# Designing a minibinder for a Ner winged helix-turn-helix domain

How can a small protein hold a surface where greasy side chains lie beside charged groups and exposed backbone? Covering the nonpolar parts is favorable, but any polar group stripped of water needs a new partner. That is the problem posed by this site on a Ner winged helix-turn-helix DNA-binding domain-containing protein from Gammaproteobacteria.

Target sequence: MEIKSDMPSALIVAHLKLNGWSLSKLAQHHGYHRGTLNNALRAPWPKGERLIADALNMEPEEIWPSRYLDAKSKGAA

Starting minibinder, 91 residues: SADERLKRVARMLIPTLEMFYETSRDRGYPLRAERFRRLYRQLRSALDAGDIESLARYKEDAYRYVAVLLARGVDALTGAGDDEAVERALQ

Predicted complex (target, then binder):
């Protein structure tokens, strides 16, 4: 199975910053504790991933392709 | 399509890598600055040319460089770090 590389966490954070966000600010904007969206960097979490991707004007599978090959097989689209 | 997704990623990466180039240059990390400069210029050239195969390769190069920086403890890609050690790790 060929797996495209996931975007490194530091690039995700940098891209958020360029779009006027931080993980903390984005989390609080959506009613989470300021540290909650960091969990999406460490492990698959579809809701948190979608929030981050939306803030970047991207799809989650463009950021974490490895996570969505498995999720698509389970109908998580 | 996969090609359209790759182009979207590249369009986002280019300004981010350019910012890292400027920050690394300004903070006195010339090896890192040169790496970031080359990466964003390669992506921009491939994107402008519609060269999808090169674009994919250069994106992976950018991700690999960033991953090595993180593994070597270069905080936020712009912090203090041993860029000579990073260059050795890329080999």
């Amino acid at each position: 199975m060929e797996i495209k590389s996931d975007m490194p966490s530091a690039l995700i954070v940098a891209h958020l910053k360029l779009n006027g966000w931080s993980l903390s600010k984005l989390a609080q904007h959506h009613g989470y504790h300021r540290g909650t969206l960091n969990n999406a960097l460490r492990a698959p979490w579809p809701k948190g991933e979608r929030l981050i991707a939306d803030a970047l004007n991207m799809e989650p599978e463009e950021i974490w392709p490895s996570r969505y090959l498995d999720a698509k097989s389970k109908g998580a689209a | 399509s996969a090609d359209e997704r790759l182009k979207r990623v590249a369009r986002m990466l280019i300004p981010t890598l350019e910012m890292f180039y400027e920050t690394s240059r300004d903070r006195g990390y010339p090896l890192r600055a040169e790496r970031f400069r080359r990466l964003y210029r390669q992506l921009r050239s491939a994107l402008d040319a519609g060269d999808i195969e090169s674009l994919a390769r250069y994106k992976e190069d950018a991700y690999r460089y960033v991953a090595v920086l993180l593994a070597r403890g270069v905080d936020a890609l712009t912090g203090a770090g041993d860029d000579e050690a990073v260059e050795r790790a890329l080999q």

Every structure and binding outcome here is a computational prediction, with no measurement behind it.

The site combines helical target residues, including Ala10, Leu11, His15 and Leu18, with loops around Ser5 and Asn57. The starting binder meets it mainly through helices 1 and 3. Each mutant is made from the incumbent, the best binder so far, and its mutations are carried forward only if it takes the incumbent's place.

## 1. Tyr63Val

Binder Tyr63, in helix 3, lies across target Ser5, Asp6, Met7, Pro8 and Leu11. Is Tyr63Val a gain-of-affinity substitution?

No, it reduces predicted affinity. Valine reaches only Pro8 of that group, so it is probably too small to replace the ring's broad coverage.

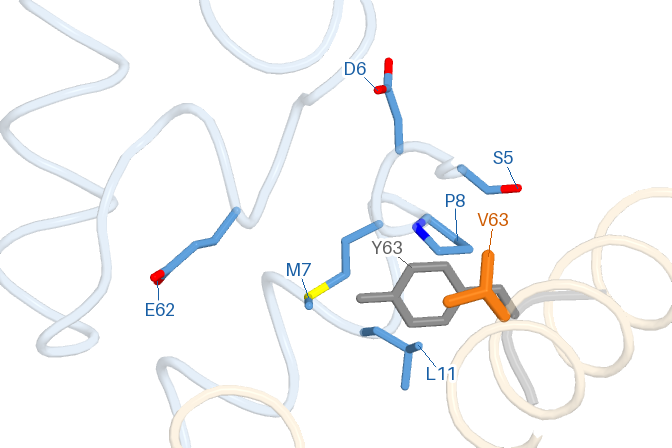
Tyr63Val, with the old side chain gray, the new one orange, and target residues including Ser5, Met7 and Pro8 blue. In every panel, a dashed line is a polar contact in that particular model; the text counts only contacts that most of the models share.

## 2. Thr16Phe + Tyr63Gln

Binder Thr16, in helix 1, hydrogen-bonds to target His15 and touches Leu18, while Tyr63 covers the target's Ser5 loop. Does Thr16Phe + Tyr63Gln bind better or worse than the incumbent?

Far worse, by prediction. The mutant has no reliable modelled placement on the target. Crowding at position 16, loss of the ring at 63, or both could be responsible.

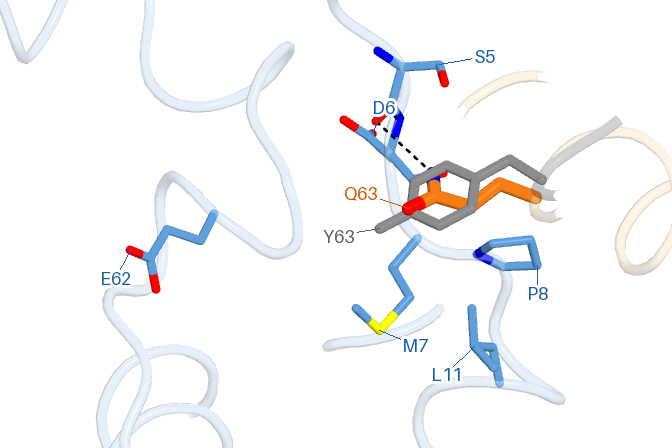
Tyr63Gln beside target Ser5, Asp6, Met7, Pro8 and Leu11.

## 3. Leu70Glu + Asp75Thr

Binder Leu70, in helix 3, rests against target Ala10, and Asp75, in a binder loop, has no lasting contact. Suppose someone swaps in Leu70Glu + Asp75Thr. Would that be an upgrade for binding?

Yes, a predicted upgrade, and this mutant becomes the incumbent. Glu70 still touches target Ala10 and adds a hydrogen bond to its backbone, while Thr75 stays unengaged. A carboxylate suits the free amide groups at the start of a helix, a plausible explanation, although neither mutation is tested alone.

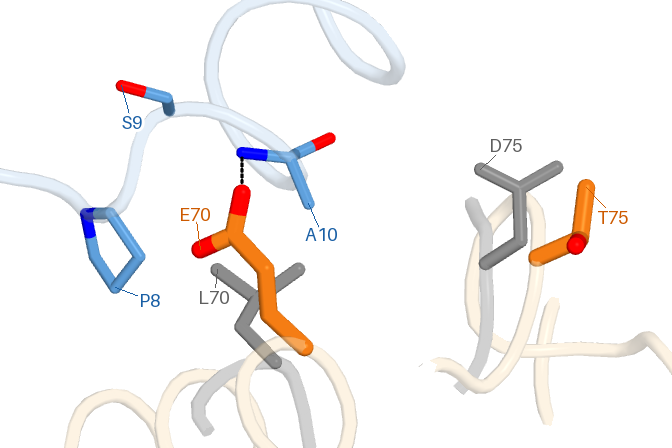
Leu70Glu + Asp75Thr, shown with target Pro8, Ser9 and Ala10.

## 4. Glu60Leu + Tyr63Ala

Binder Glu60, in helix 3, hydrogen-bonds to both the backbone and side chain of target Ser5, whose loop Tyr63 covers. Does Glu60Leu + Tyr63Ala gain affinity?

No, computed affinity falls sharply, and no convincing complex emerges. Leucine cannot supply those hydrogen bonds and alanine offers little surface, so together they probably release this loop.

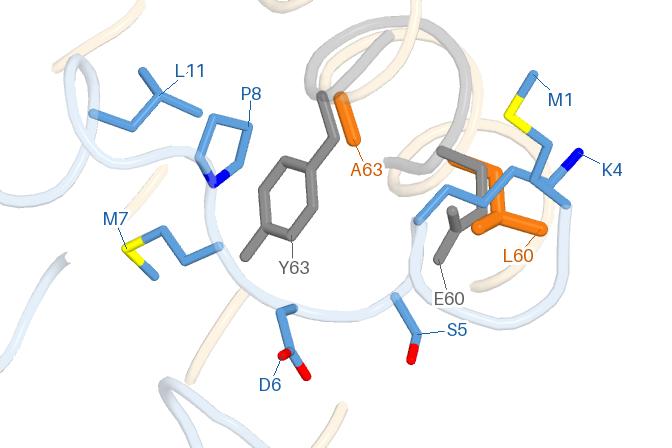
Glu60Leu + Tyr63Ala near target Lys4, Ser5, Met7 and Pro8.

## 5. Arg5Met + Glu70Asn

Binder Arg5, in helix 1, leans on target Glu61 and Glu62, and binder Glu70 bonds to the backbone of target Ala10. Does Arg5Met + Glu70Asn leave binding better or worse?

Neither; predicted binding looks about equal, and the incumbent stays. Met5 touches the same glutamates, and Asn70 meets Ala10 without the hydrogen bond. That bond may be dispensable here, or methionine may offset its loss.

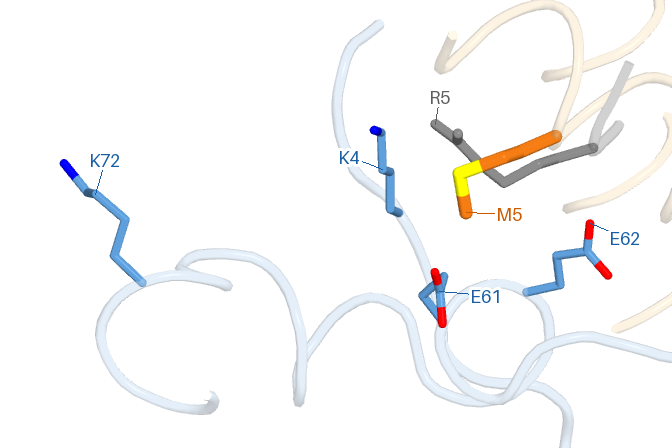
Arg5Met with target Glu61 and Glu62.

## 6. Pro15Arg + Tyr63His

Binder Pro15, in helix 1, makes no persistent contact, while Tyr63 spans target Ser5 through Pro8 and Leu11. Would swapping in Pro15Arg + Tyr63His be an upgrade?

Yes, a modelled upgrade, and both mutations are kept. His63 hydrogen-bonds to target Ser5 and stays against Met7 and Pro8. Arg15 grazes target Leu18, which binder Met19 leaves. Binder Arg8 gains a bond to the backbone of target Asn57, and binder Val9 meets target Met58. The benefit could come from a compact polar ring, from removing a helix-straining proline, or from both.

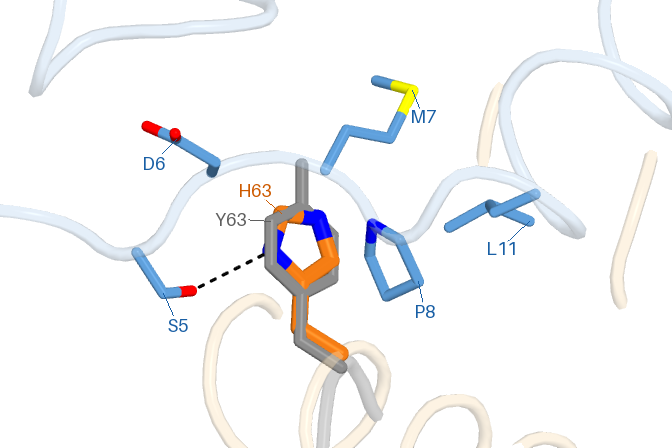
Tyr63His beside target Ser5, Met7 and Pro8.

## 7. Thr16Ile

Binder Thr16 touches target His15 and hydrogen-bonds to it. Is Thr16Ile a gain-of-affinity substitution?

No, it lowers predicted affinity. Isoleucine contacts target Ala14, His15 and Leu18 but has no hydroxyl for the bond. Other contacts shift too, and binder His63 loses its bond to target Ser5. The added nonpolar contact apparently fails to repay these losses.

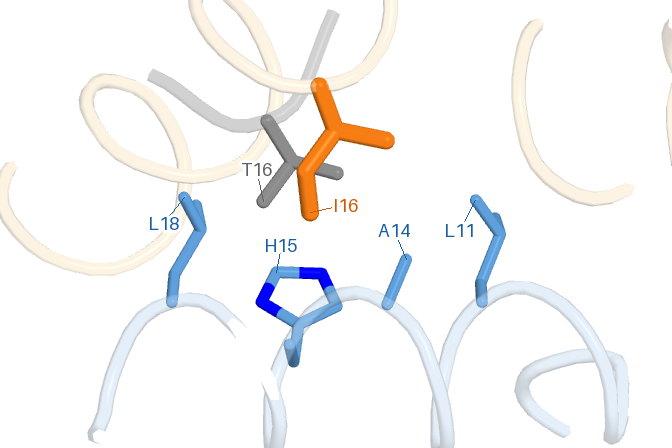
Thr16Ile among target Leu11, Ala14, His15 and Leu18.

## 8. Glu60Lys + Glu70Arg

Binder Glu60 and Glu70 hydrogen-bond to target Ser5 and Ala10, respectively. Does Glu60Lys + Glu70Arg hold the target better or worse than the incumbent?

Much worse in the prediction, which yields no dependable bound arrangement. Both mutations replace a negative hydrogen-bond acceptor with a positive donor, probably a poor match for backbone amides, though their separate costs are unknown.

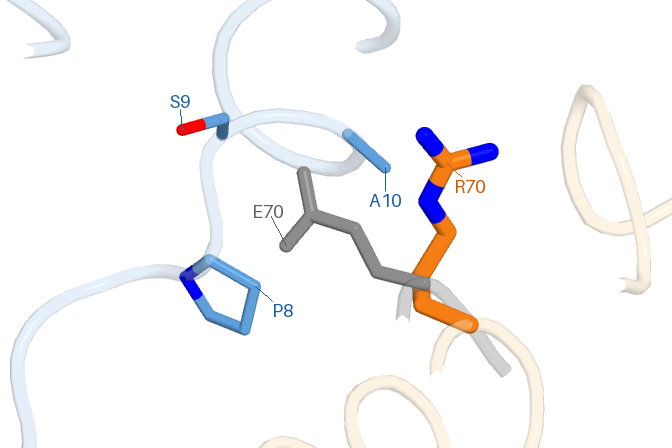
Glu70Arg with target Pro8, Ser9 and Ala10.

## 9. Thr16Tyr

Binder Thr16 offers its hydroxyl to target His15. Suppose Thr16Tyr goes in. Would that be an upgrade?

No, a large predicted downgrade. Tyrosine touches target Ala14, His15 and Leu18 without forming the hydrogen bond, and binder Val66 picks up target Leu11. The ring likely carries its hydroxyl too far out and fits awkwardly against the target helix.

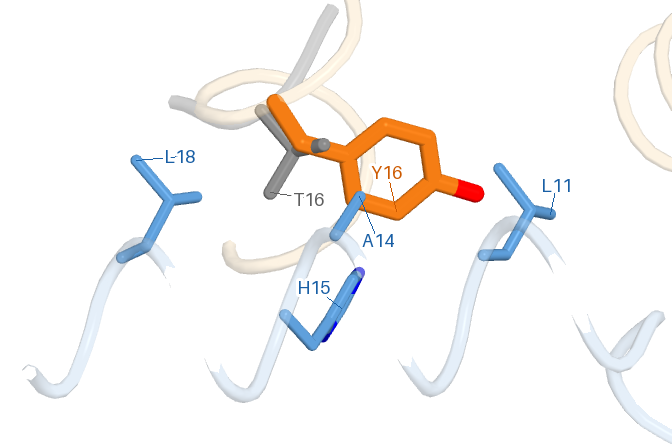
Thr16Tyr beside target Ala14, His15 and Leu18.

## 10. Lys59Asp

Binder Lys59, in helix 3, has no regular partner on the target. Does Lys59Asp raise affinity?

No, expected affinity drops. Asp59 has no partner either, but binder His63 loses its bond to target Ser5. Direct contacts do not explain the result; an extra negative charge beside binder Glu60 may disturb the neighborhood.

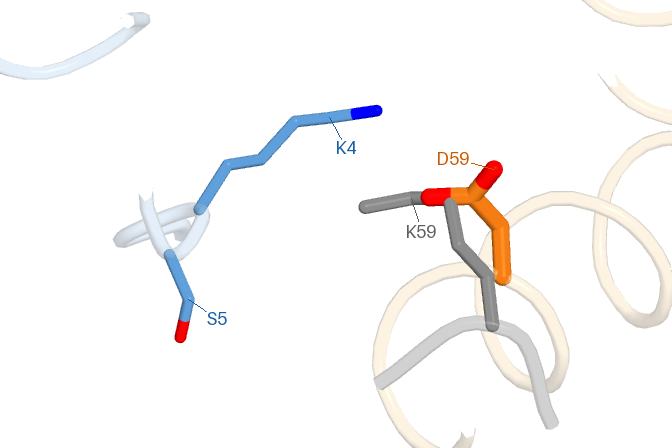
Lys59Asp, shown with target Lys4 and Ser5.

## 11. Glu70Tyr

Binder Glu70 sits against target Ala10 and bonds to its backbone. Does Glu70Tyr leave binding better or worse?

Far worse, as modelled. Tyrosine keeps the contact without the bond, and binder Arg8 loses its bond to target Asn57. Since the Asn70 mutant also lacks the Ala10 bond yet holds level, the ring's bulk is probably part of the problem.

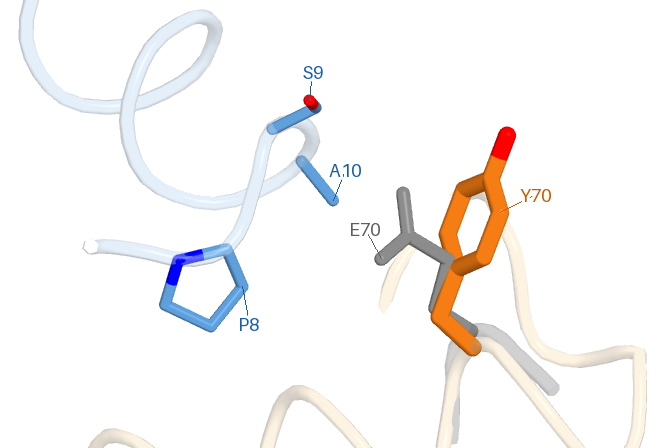
Glu70Tyr next to target Pro8, Ser9 and Ala10.

## 12. Arg8Tyr

Binder Arg8, in helix 1, forms a salt bridge with target Glu62 and a hydrogen bond to the backbone of Asn57. Would Arg8Tyr be an upgrade?

Yes, a computed upgrade, giving a new incumbent. Tyr8 bonds to the backbone of target Leu56 and lies against Asn57, while binder Arg5 takes over the Asn57 backbone bond. This arrangement seems worth more than the lost salt bridge, perhaps because tyrosine gives up less flexibility on binding.

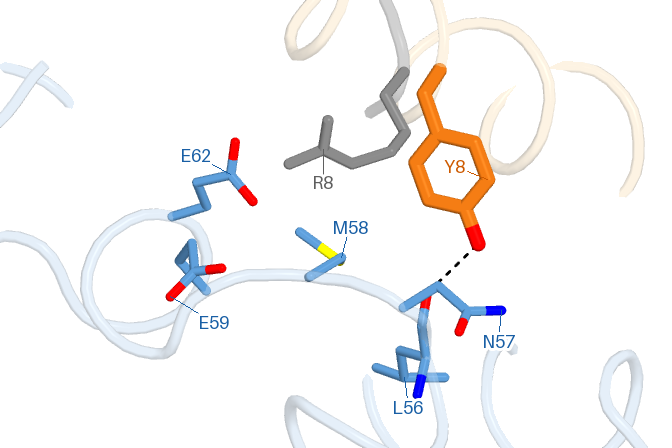
Arg8Tyr with target Leu56, Asn57 and Glu62.

## 13. Tyr8Arg + Glu60Ala

Binder Tyr8 engages target Leu56 and Asn57, while binder Glu60 touches target Lys4 and bonds to Ser5. Is Tyr8Arg + Glu60Ala a gain in affinity?

No, predicted affinity falls steeply. Arg8 recovers its former partners, Ala60 makes no stable contact, and binder Arg5 and His63 lose their bonds to target Asn57 and Ser5, respectively. Undoing the previous gain likely explains part of the fall, and its size suggests that Glu60 matters too.

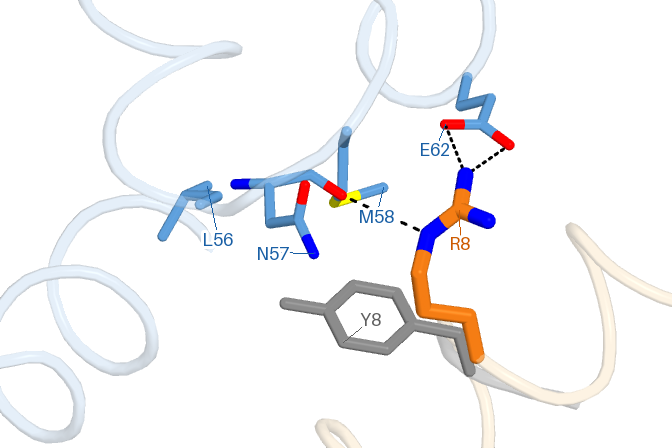
Tyr8Arg beside target Leu56, Asn57, Met58 and Glu62.

## 14. Arg15Tyr + Glu60Arg

Binder Arg15 rests on target Leu18, and binder Glu60 holds target Lys4 and Ser5. Does Arg15Tyr + Glu60Arg bind better or worse than the incumbent?

Far worse, by computation. Tyr15 preserves the Leu18 contact, whereas Arg60 finds no lasting partner. Lost hydrogen bonds and a positive charge near target Lys4 are plausible causes, but a cost from Tyr15 cannot be excluded.

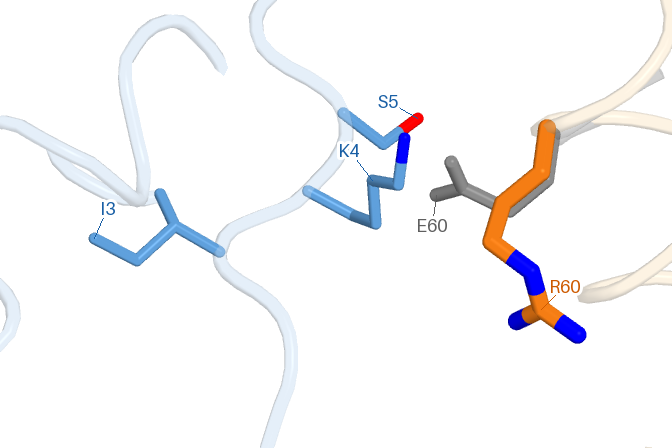
Glu60Arg with target Ile3, Lys4 and Ser5.

## 15. Arg5Leu + Val66Arg

Binder Arg5 bonds to target Asn57 and pairs with Glu62, while Val66, in binder helix 3, touches target Pro8. Suppose Arg5Leu + Val66Arg goes in. Is that an upgrade?

No, a severe predicted downgrade, with the binder's placement left uncertain. Leucine cannot reproduce arginine's polar interactions, and a long charged residue may fit poorly against Pro8. Either could account for the loss.

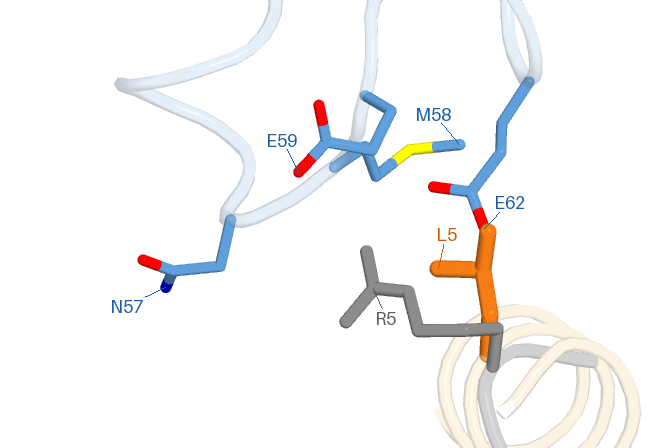
Arg5Leu, with the mutant laid onto the incumbent's pose, near target Asn57, Met58, Glu59 and Glu62.

## 16. Val9Ile + Thr16Leu

Binder Val9, in helix 1, contacts target Met58, and binder Thr16 bonds to target His15. Does Val9Ile + Thr16Leu improve affinity?

No, predicted affinity is essentially unchanged, so the incumbent stays. Ile9 touches target Met58 and Glu62, and Leu16 touches target Ala14, His15 and Leu18, but binder Met12 and Leu13 lose contacts. Gains and losses may cancel, and the His15 hydrogen bond appears replaceable in this combination.

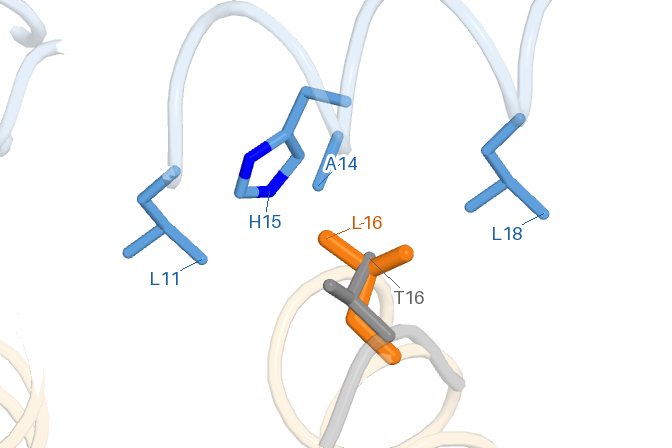
Thr16Leu among target Leu11, Ala14, His15 and Leu18.

## 17. Leu13Phe + Glu70Asp

Binder Leu13, in helix 1, lies against target Leu11 and His15. Binder Glu70 now touches target Pro8 and Ala10 and bonds to the backbone of Ser9 and Ala10. Does Leu13Phe + Glu70Asp leave binding better or worse?

Much worse in the model. Phe13 retains only target Leu11, Asp70 retains only target Pro8, and binder Arg5, Val9 and Glu60 also lose contacts. Aspartate may be too short to reach the backbone, and phenylalanine may push the partners out of register, but the effects are not separated.

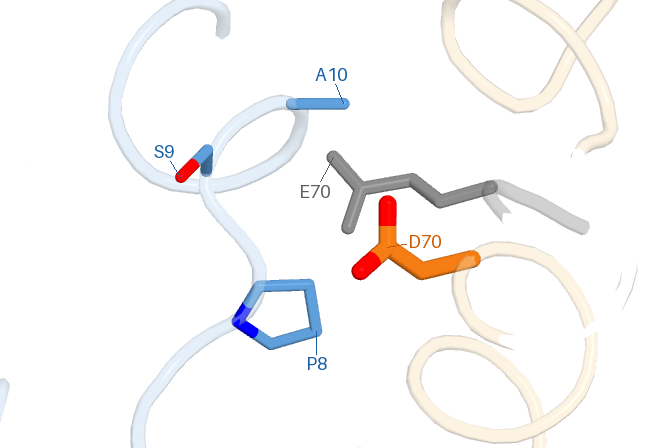
Glu70Asp beside target Pro8, Ser9 and Ala10.

## What this target wants from a binder

The best design is mutant 12, which carries Arg8Tyr + Pro15Arg + Tyr63His + Leu70Glu + Asp75Thr and is predicted to bind far better than the start.

Final sequence: SADERLKYVARMLIRTLEMFYETSRDRGYPLRAERFRRLYRQLRSALDAGDIESLARYKEDAHRYVAVLEARGVTALTGAGDDEAVERALQ

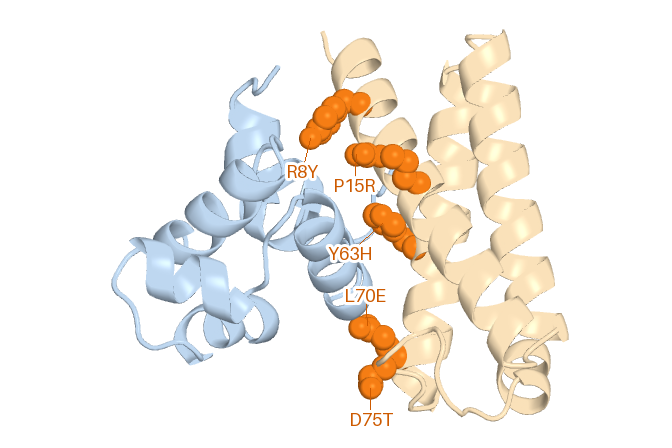
The final complex, with the target pale blue, the binder pale orange, and side chains that differ from the start as orange spheres.

The predictions favor a nonpolar center bordered by hydrogen bonds to the target's backbone. On binder helix 3, they favor glutamate at 60 and histidine at 63 for the target's Ser5 loop, and glutamate at 70 for the backbone of target Ser9 and Ala10. On helix 1, they favor tyrosine at 8 for target Leu56 and Asn57, supported by arginine at 5. Only Arg8Tyr earns its predicted gain alone; the other retained mutations arrive in pairs.

Binder Val9, Met12, Leu13, Phe20, Val66 and Leu77 supply nonpolar contact, and Arg15 lies on target Leu18. Small, polar threonine suits position 16 opposite target His15, although leucine is tolerated alongside Ile9.

The predictions disfavor tyrosine at binder positions 16 or 70, isoleucine at 16, valine at 63 and aspartate at 59. With less certainty, because the mutations are paired, they also argue against replacing Glu60, putting aspartate or arginine at 70, enlarging Leu13, or combining leucine at 5 with arginine at 66.